Mutating a nanobody against an HPt domain protein

The surface this nanobody covers is mostly helical: two neighbouring helices and the loop between them, with small hydrophobic side chains set among charged and polar ones. It belongs to an HPt domain-containing protein from Oceanococcus atlanticus.

Target sequence: MAQFGEALPNKLAEIRKLHCAQANPADEALQAYYTAVHRLAGSAGSYGFRPVSEAARVLDRYLSDVIAGEKTYTPAQAEALLQDLAQSIDTRNTSPEG

Starting nanobody: EVQLQASGGGLVQPGGSLRLSCAASGITLSNVVMSWYRQAPGKQREVVATINRFGNAYYQDSVEGRFTISRDMAKNTVYLQMNSLKPEDTAVYFCNAEDARGKVGDYWGQGTQVTVSS

The two are predicted to dock like this:
Amino acid sequence: MAQFGEALPNKLAEIRKLHCAQANPADEALQAYYTAVHRLAGSAGSYGFRPVSEAARVLDRYLSDVIAGEKTYTPAQAEALLQDLAQSIDTRNTSPEG
Amino acid sequence: EVQLQASGGGLVQPGGSLRLSCAASGITLSNVVMSWYRQAPGKQREVVATINRFGNAYYQDSVEGRFTISRDMAKNTVYLQMNSLKPEDTAVYFCNAEDARGKVGDYWGQGTQVTVSS
Repeated sequence: MAQFGEALPNKLAEIRKLHCAQANPADEALQAYYTAVHRLAGSAGSYGFRPVSEAARVLDRYLSDVIAGEKTYTPAQAEALLQDLAQSIDTRNTSPEG
Repeated sequence: EVQLQASGGGLVQPGGSLRLSCAASGITLSNVVMSWYRQAPGKQREVVATINRFGNAYYQDSVEGRFTISRDMAKNTVYLQMNSLKPEDTAVYFCNAEDARGKVGDYWGQGTQVTVSS
């Protein structure tokens, strides 16, 4: 729990490196991005970081739809969902009690 | 059940303004990521603006500075204020809710037509 939670900022940083700033990312880059996000969604859920898992699953679904050809990749939309994830991680650290 | 009802479209001159509304029921806005999408004839549906669960707004480059997404939590309604409208903004606009809690997927409202005449 605590060790996983402490690793979340680093996991986010790795995902940020995979974020595609181009409108037409290479298939391999998009797959790497998806894979990292998918893995975080699962692990955060397993370790009880539900808001983090939920935010990651939204980005996961978006990237999956893009890979399947059901949605067009828009860097701004991916960034919006990534920032939702980032804020979920920050909220875990700063205001766990309301 | 989740329902999204988009309204507020219409015909407007270039440079004009419109405000779209998306009334939600069956969900609470603080639990979902809300987006406005648009689809022009012969084109794929594209995201225009997104407001996350914390109230932060994000925009496609082509509309940033002109469009504002906001929400009214008391009315469970999301808005898209569209200023400085251009002919290329002509499209059917849809609201979308993304809910990843449990197995619930995304939800779409009915479209509302926005036409900017040139």

Every structure and binding effect described here is a computational prediction, not a measurement. Residues are numbered sequentially along each chain, without an antibody numbering scheme. Each variant is made from, and compared with, the best design so far, called the template. Mutations are always in the binder.

1. Val33Leu, Phe54Asn and Glu98Phe come together. Val33 rests on the target's Leu81 and Phe54 on its Gln87, while Glu98 touches its Val58 and forms salt bridges with Arg61 and Lys71. Following these mutations, the nanobody is predicted to bind much more weakly. No reliable pose emerges, and no single mutation can be blamed.

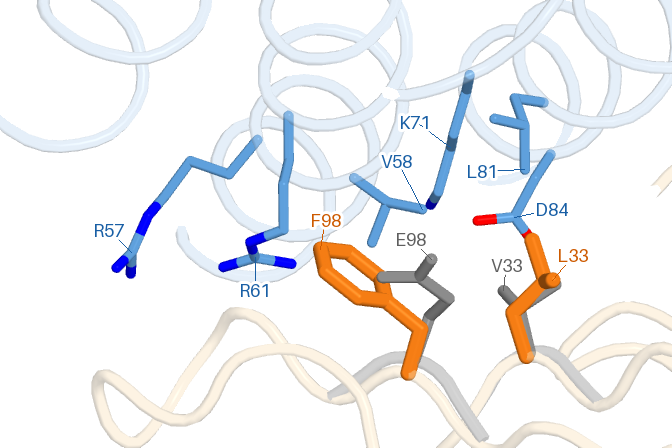
Glu98Phe and Val33Leu on the template's pose near target Val58, Arg61, Lys71 and Leu81, with old side chains gray, new ones orange and target residues blue. Here and below, any dashes link polar atoms that lie close in one sampled model; the description keeps to bonds found in a majority of the models.

2. Next are Thr50Leu, Gly102Ala and Gly105Thr. Thr50 hydrogen-bonds to the target's Gln77 and touches Ala80, Gly102's backbone bonds to its Arg57, and Gly105 grazes its Arg61. This variant is a far weaker predicted binder than the template, with no dependable pose. Losing the threonine's hydroxyl or the glycines' flexibility could be responsible.

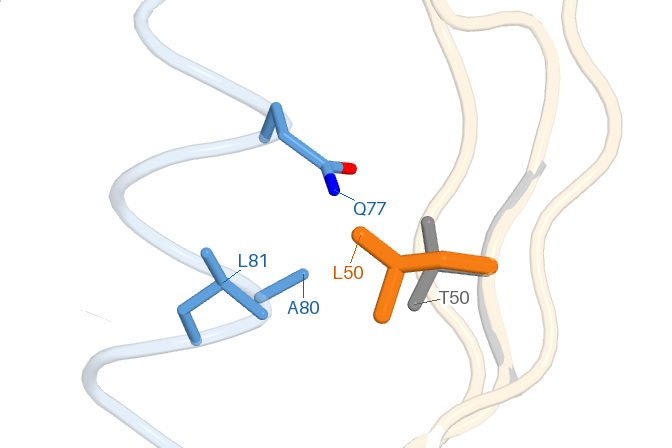
Thr50Leu on the template's pose, with target Gln77, Ala80 and Leu81.

3. This variant combines Arg53Asn, Tyr59Phe and Ala100Gly. Arg53 makes a salt bridge to the target's Asp84 and a hydrogen bond to Ser88, Tyr59 brushes its Ala76, and Ala100 sits against its Glu54. The combination is expected to weaken the complex greatly. Its placement is uncertain, though removing a positive charge from an acidic patch is a plausible cause.

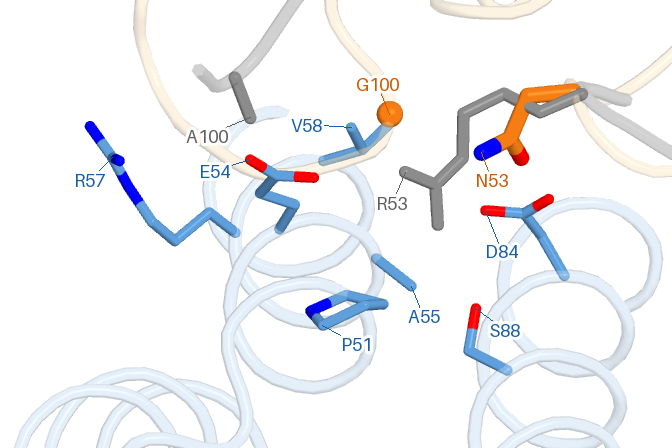
Arg53Asn and Ala100Gly on the template's pose, with target Glu54, Asp84 and Ser88.

4. Phe54Arg replaces the CDR2 ring that lies on the target's Gln87. If we introduce it, we see looser predicted binding and no trustworthy pose. A flexible, charged chain may cover the glutamine less well than a flat ring.

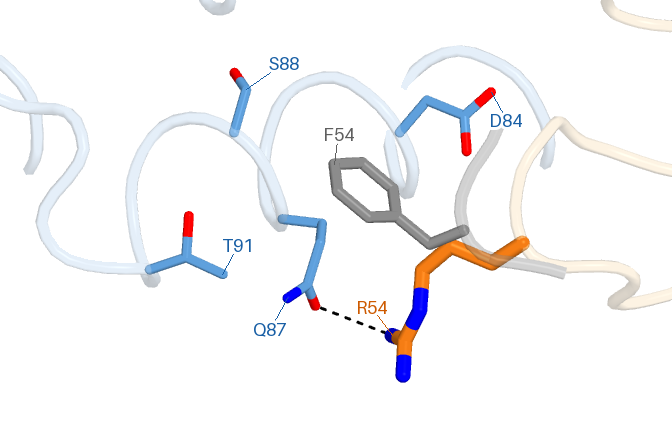
Phe54Arg with target Asp84, Gln87, Ser88 and Thr91.

5. Phe54Tyr adds a hydroxyl to the same ring on the target's Gln87. I'd call it neutral for predicted binding, and the template stays. Tyrosine keeps that contact and reaches the target's Pro96, but the binder's Arg53 and Gly102 lose their hydrogen bonds to Ser88 and Arg57. Gains and losses may cancel.

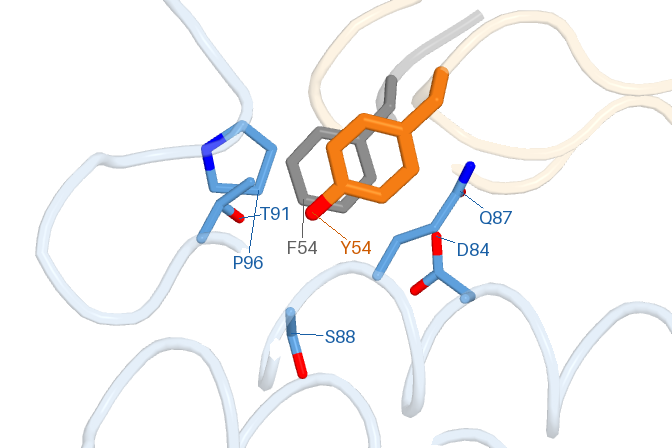
Phe54Tyr with target Asp84, Gln87 and Pro96.

6. Phe54Asp puts a short acid in place of the ring on the target's Gln87. The computed outcome is a binder likely much looser than the template. No credible pose is found; aspartate offers little packing surface and may be repelled by the target's Asp84.

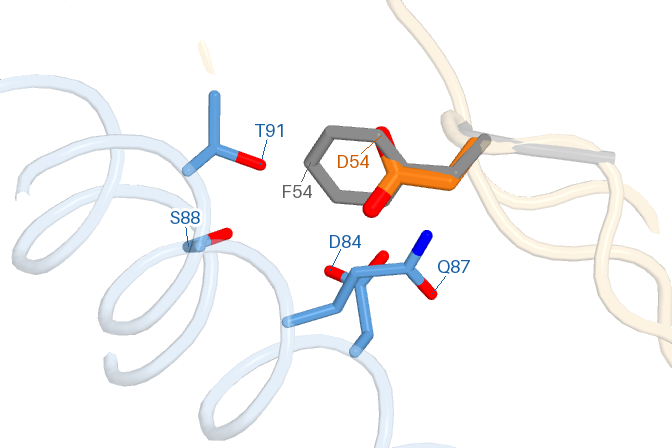
Phe54Asp on the template's pose, with target Asp84, Gln87 and Ser88.

7. Ser35Asp, Arg53Lys and Asp106Leu are tried together. Ser35 skims the target's Gln77, Arg53 holds its Asp84 and Ser88, and Asp106 pairs with its Lys71. Following these changes, predicted binding is far weaker, with no settled pose. Keeping a positive charge at position 53 is not enough here, although any of the mutations could be at fault.

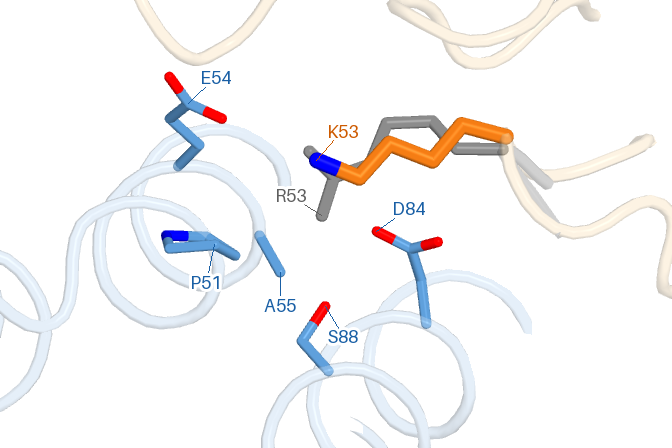
Arg53Lys on the template's pose, with target Glu54, Asp84 and Ser88.

8. Gly102Trp adds a large side chain in CDR3, where the glycine's backbone bonds to the target's Arg57. The variant is no different from the template in predicted binding and is not kept. The backbone now bonds to the target's Arg61. The ring finds nothing to pack against, which probably explains its indifference.

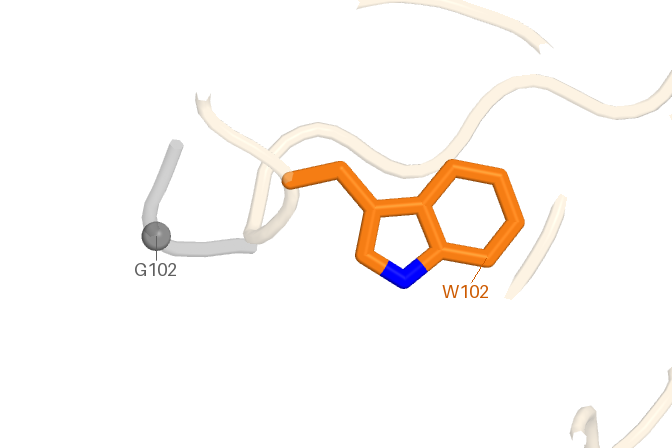
Gly102Trp with the old binder laid onto the new pose and no target residue close enough to draw.

9. Asn52Arg, Asn56Tyr and Tyr58Lys all alter CDR2. Both asparagines hydrogen-bond to the target's Gln87, Asn52 also touches its Asp84, and Tyr58 covers its Ala80 and Gln83. These mutations are expected to weaken the complex severely. Without a reliable pose, we can only suspect that bulkier or charged replacements fit poorly along this helix.

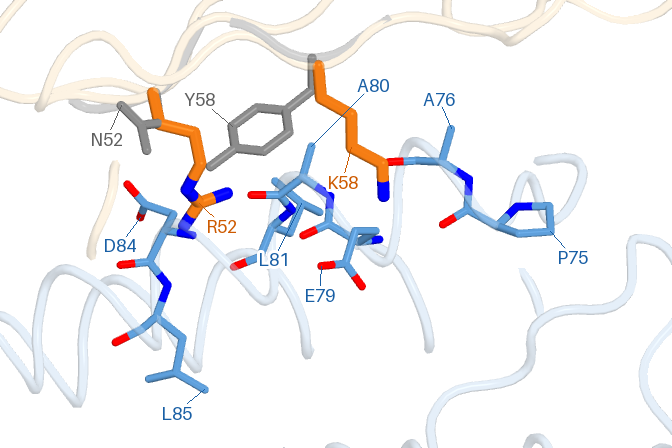
Asn52Arg and Tyr58Lys on the template's pose, with target Ala76, Ala80 and Asp84.

10. Now come Asn52Trp, Asp99Glu and Asp106Thr. Asn52 meets the target's Asp84 and Gln87, Asp99 has no lasting partner, and Asp106 forms a salt bridge with the target's Lys71. If we introduce them, predicted binding loosens sharply and the pose is unresolved. Crowding at position 52 is one possibility, the lost salt bridge another.

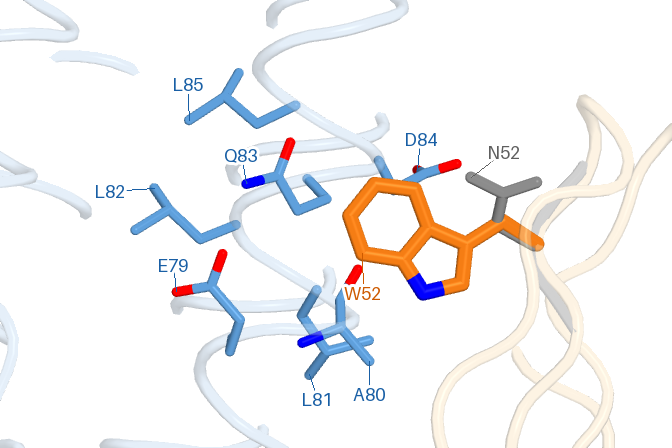
Asn52Trp on the template's pose, with target Ala80, Leu81 and Asp84.

11. Leu29Val and Asn31Thr, at CDR1 positions with no steady hold on the target, accompany Phe54Tyr, at the ring on its Gln87. I'd call this set neutral for predicted binding, so it is not carried forward. The CDR1 pair stays out of contact. Tyr54 packs against the target's Asp84 and Gln87, while the binder's Arg53 again loses its bond to Ser88. The two rings appear roughly interchangeable.

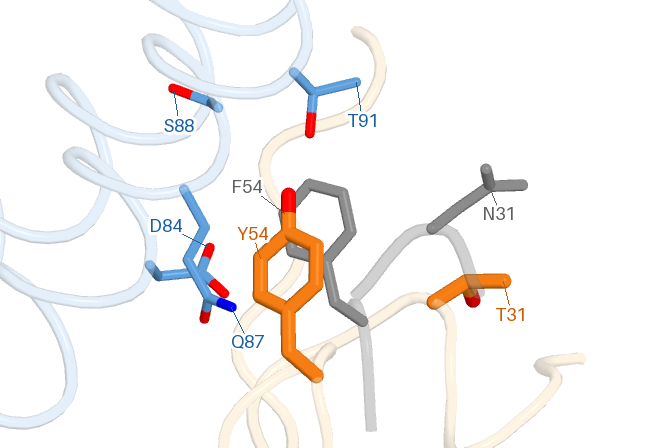
Phe54Tyr and Asn31Thr with target Asp84, Gln87 and Ser88.

12. Tyr58Lys alone replaces the ring covering the target's Ala80 and Gln83. The prediction is a binder far looser than the template, with no convincing pose. A long, charged side chain seems ill suited to this uncharged patch, and this mutation could by itself account for variant 9.

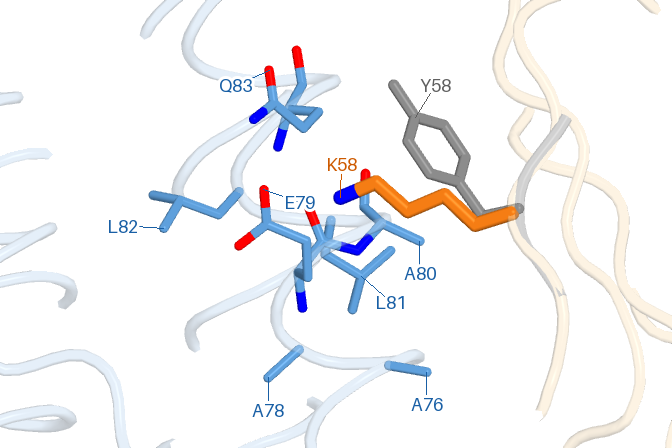
Tyr58Lys on the template's pose, with target Ala76, Ala80 and Gln83.

13. Glu98Trp replaces the CDR3 acid that touches the target's Val58 and pairs with its Arg61 and Lys71. Following this mutation, the nanobody is predicted to bind much more strongly, and it becomes the template. Tryptophan packs against the target's Val58, Arg61, Tyr62 and Lys71. Arginine and lysine have long nonpolar stems, and covering these along with valine and tyrosine is probably worth more than the exposed salt bridges were.

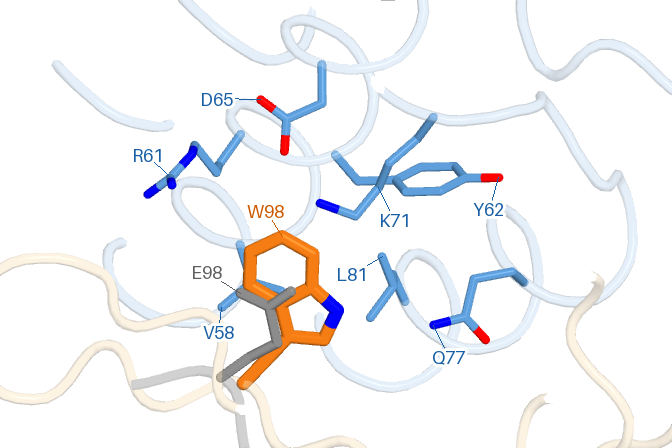
Glu98Trp with target Val58, Arg61, Tyr62 and Lys71.

14. Arg53Tyr is made on the Trp98 template. Here Arg53 forms salt bridges with the target's Glu54 and Asp84, and hydrogen-bonds to its Ser88 and the backbone of Pro51. This variant is a much weaker predicted binder than the template. It has no dependable pose, plausibly because a neutral ring cannot satisfy the acids.

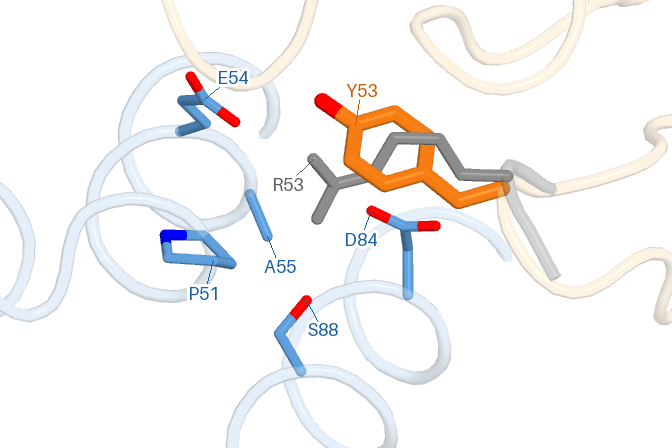
Arg53Tyr on the template's pose, with target Pro51, Glu54, Asp84 and Ser88.

15. Asn52Thr, Tyr58Ser and Asp106Glu come together. Asn52 contacts the target's Asp84 and Gln87, Tyr58 covers its Ala80 and Gln83, and Asp106 pairs with its Lys71 but lies near the like-charged Asp65. The set is expected to strengthen the complex greatly, and all three mutations enter the template.

The pose shifts. Thr52 packs against the target's Ala80, Leu81 and Asp84 and hydrogen-bonds to Asp84, Ser58 touches its Ala76, and Glu106 only grazes its Lys71. The binder's Arg53, Phe54 and Asn56 gain contacts, while Val33, Ser35 and Val47 give some up. Compact side chains may let CDR2 settle closer to the helix, but no mutation can be credited alone.

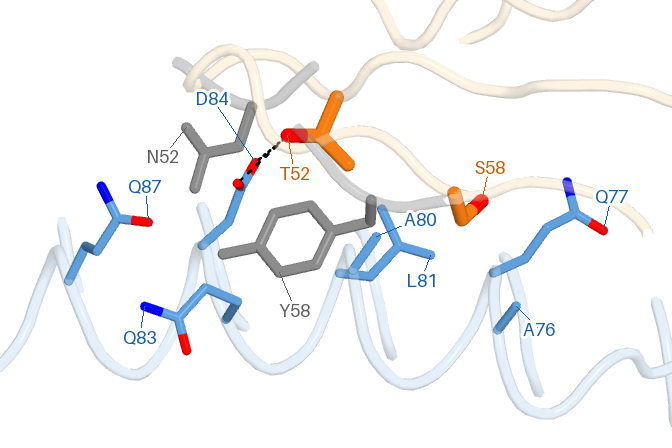
Asn52Thr and Tyr58Ser with target Ala76, Ala80, Leu81 and Asp84.

16. Arg53Tyr returns on this template, where Arg53 pairs with the target's Glu54, rests on its Val58 and bonds through the backbone to its Asp84. If we introduce it, we see looser predicted binding. Tyrosine keeps the latter contacts but loses the salt bridge. The binder's Trp98 and Ala100 also lose packing on the target's Leu81 and Arg57. Although Glu106 gains a salt bridge to the target's Lys71 and Val47 regains its Thr74, the charge at position 53 seems to matter more.

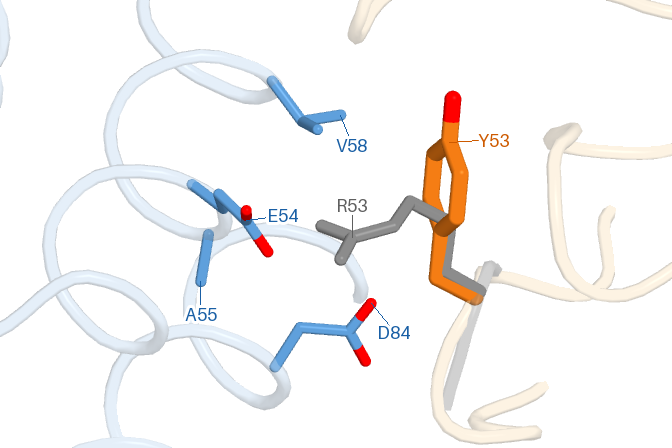
Arg53Tyr with target Glu54, Val58 and Asp84.

17. Asn56Asp turns an amide into an acid. Asn56 lies on the target's Gln83 and hydrogen-bonds to its Asp84 and Gln87. I'd call this a large loss for predicted binding. The pose moves, Asp56 merely touches Gln87, and the binder's Thr52 loses its packing on Ala80 and Leu81 and its bond to Asp84. New contacts from the binder's Val33 and Gln44 do not compensate. Aspartate cannot donate the amide's hydrogen bonds and probably repels Asp84.

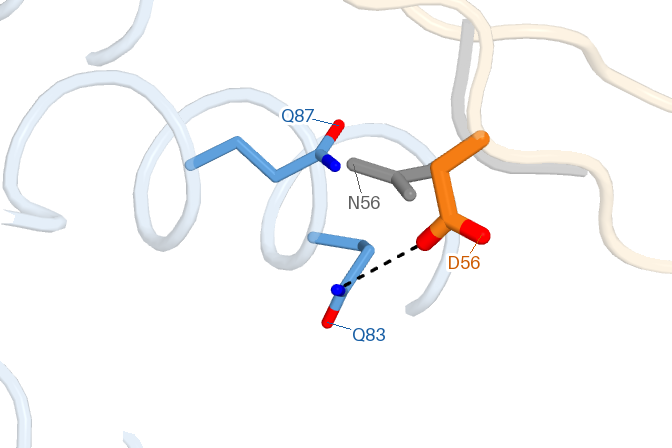
Asn56Asp with target Gln83 and Gln87, the old binder laid onto the new pose.

18. Asn56His places an imidazole where the amide meets the target's Gln83, Asp84 and Gln87. The computed outcome is a binder likely on par with the template, which is retained. Histidine preserves those contacts, hydrogen bonds included, and also touches the target's Ala80. It can both donate and accept hydrogen bonds, which may be why it stands in for asparagine.

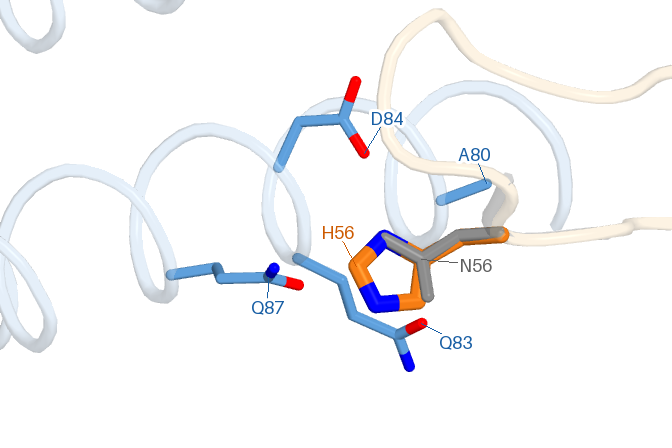
Asn56His with target Ala80, Gln83, Asp84 and Gln87.

The best design is variant 15, carrying Asn52Thr, Tyr58Ser, Glu98Trp and Asp106Glu. It is predicted to bind far better than the starting nanobody, with a confidently modelled interface.

Final nanobody: EVQLQASGGGLVQPGGSLRLSCAASGITLSNVVMSWYRQAPGKQREVVATITRFGNASYQDSVEGRFTISRDMAKNTVYLQMNSLKPEDTAVYFCNAWDARGKVGEYWGQGTQVTVSS

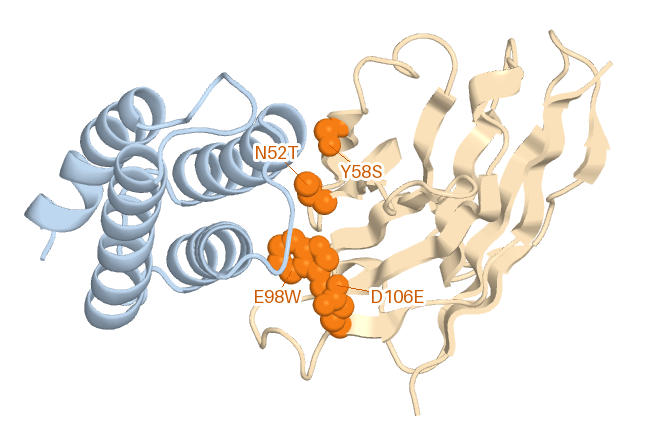
The final complex, with the target pale blue, the binder pale orange and side chains that differ from the start as orange spheres.

For this target, the predictions favor an interface carried by CDR2 and position 98 of CDR3. Tryptophan at 98 covers the target's Val58, Arg61, Tyr62, Lys71 and Leu81, with the binder's Ala100 alongside on Arg57 and Val58. In CDR2, they favor arginine at 53 facing the target's Glu54, phenylalanine or tyrosine at 54 over its Gln87, and asparagine or histidine at 56 bonding to its Asp84 and Gln87. Threonine at 52 and serine at 58 suit the helix from Ala76 to Asp84, though they were tested only together and with Glu106. The binder's Thr50 keeps its hydrogen bond to the target's Gln77.

The predictions argue against acids at binder positions 54 and 56 near the target's Asp84, arginine at 54, tyrosine at 53 and lysine at 58. Bulky residues at 52 are suspect, but appeared only in combinations. Changes at 29, 31 and 102 that add no packing against the target bring no predicted gain.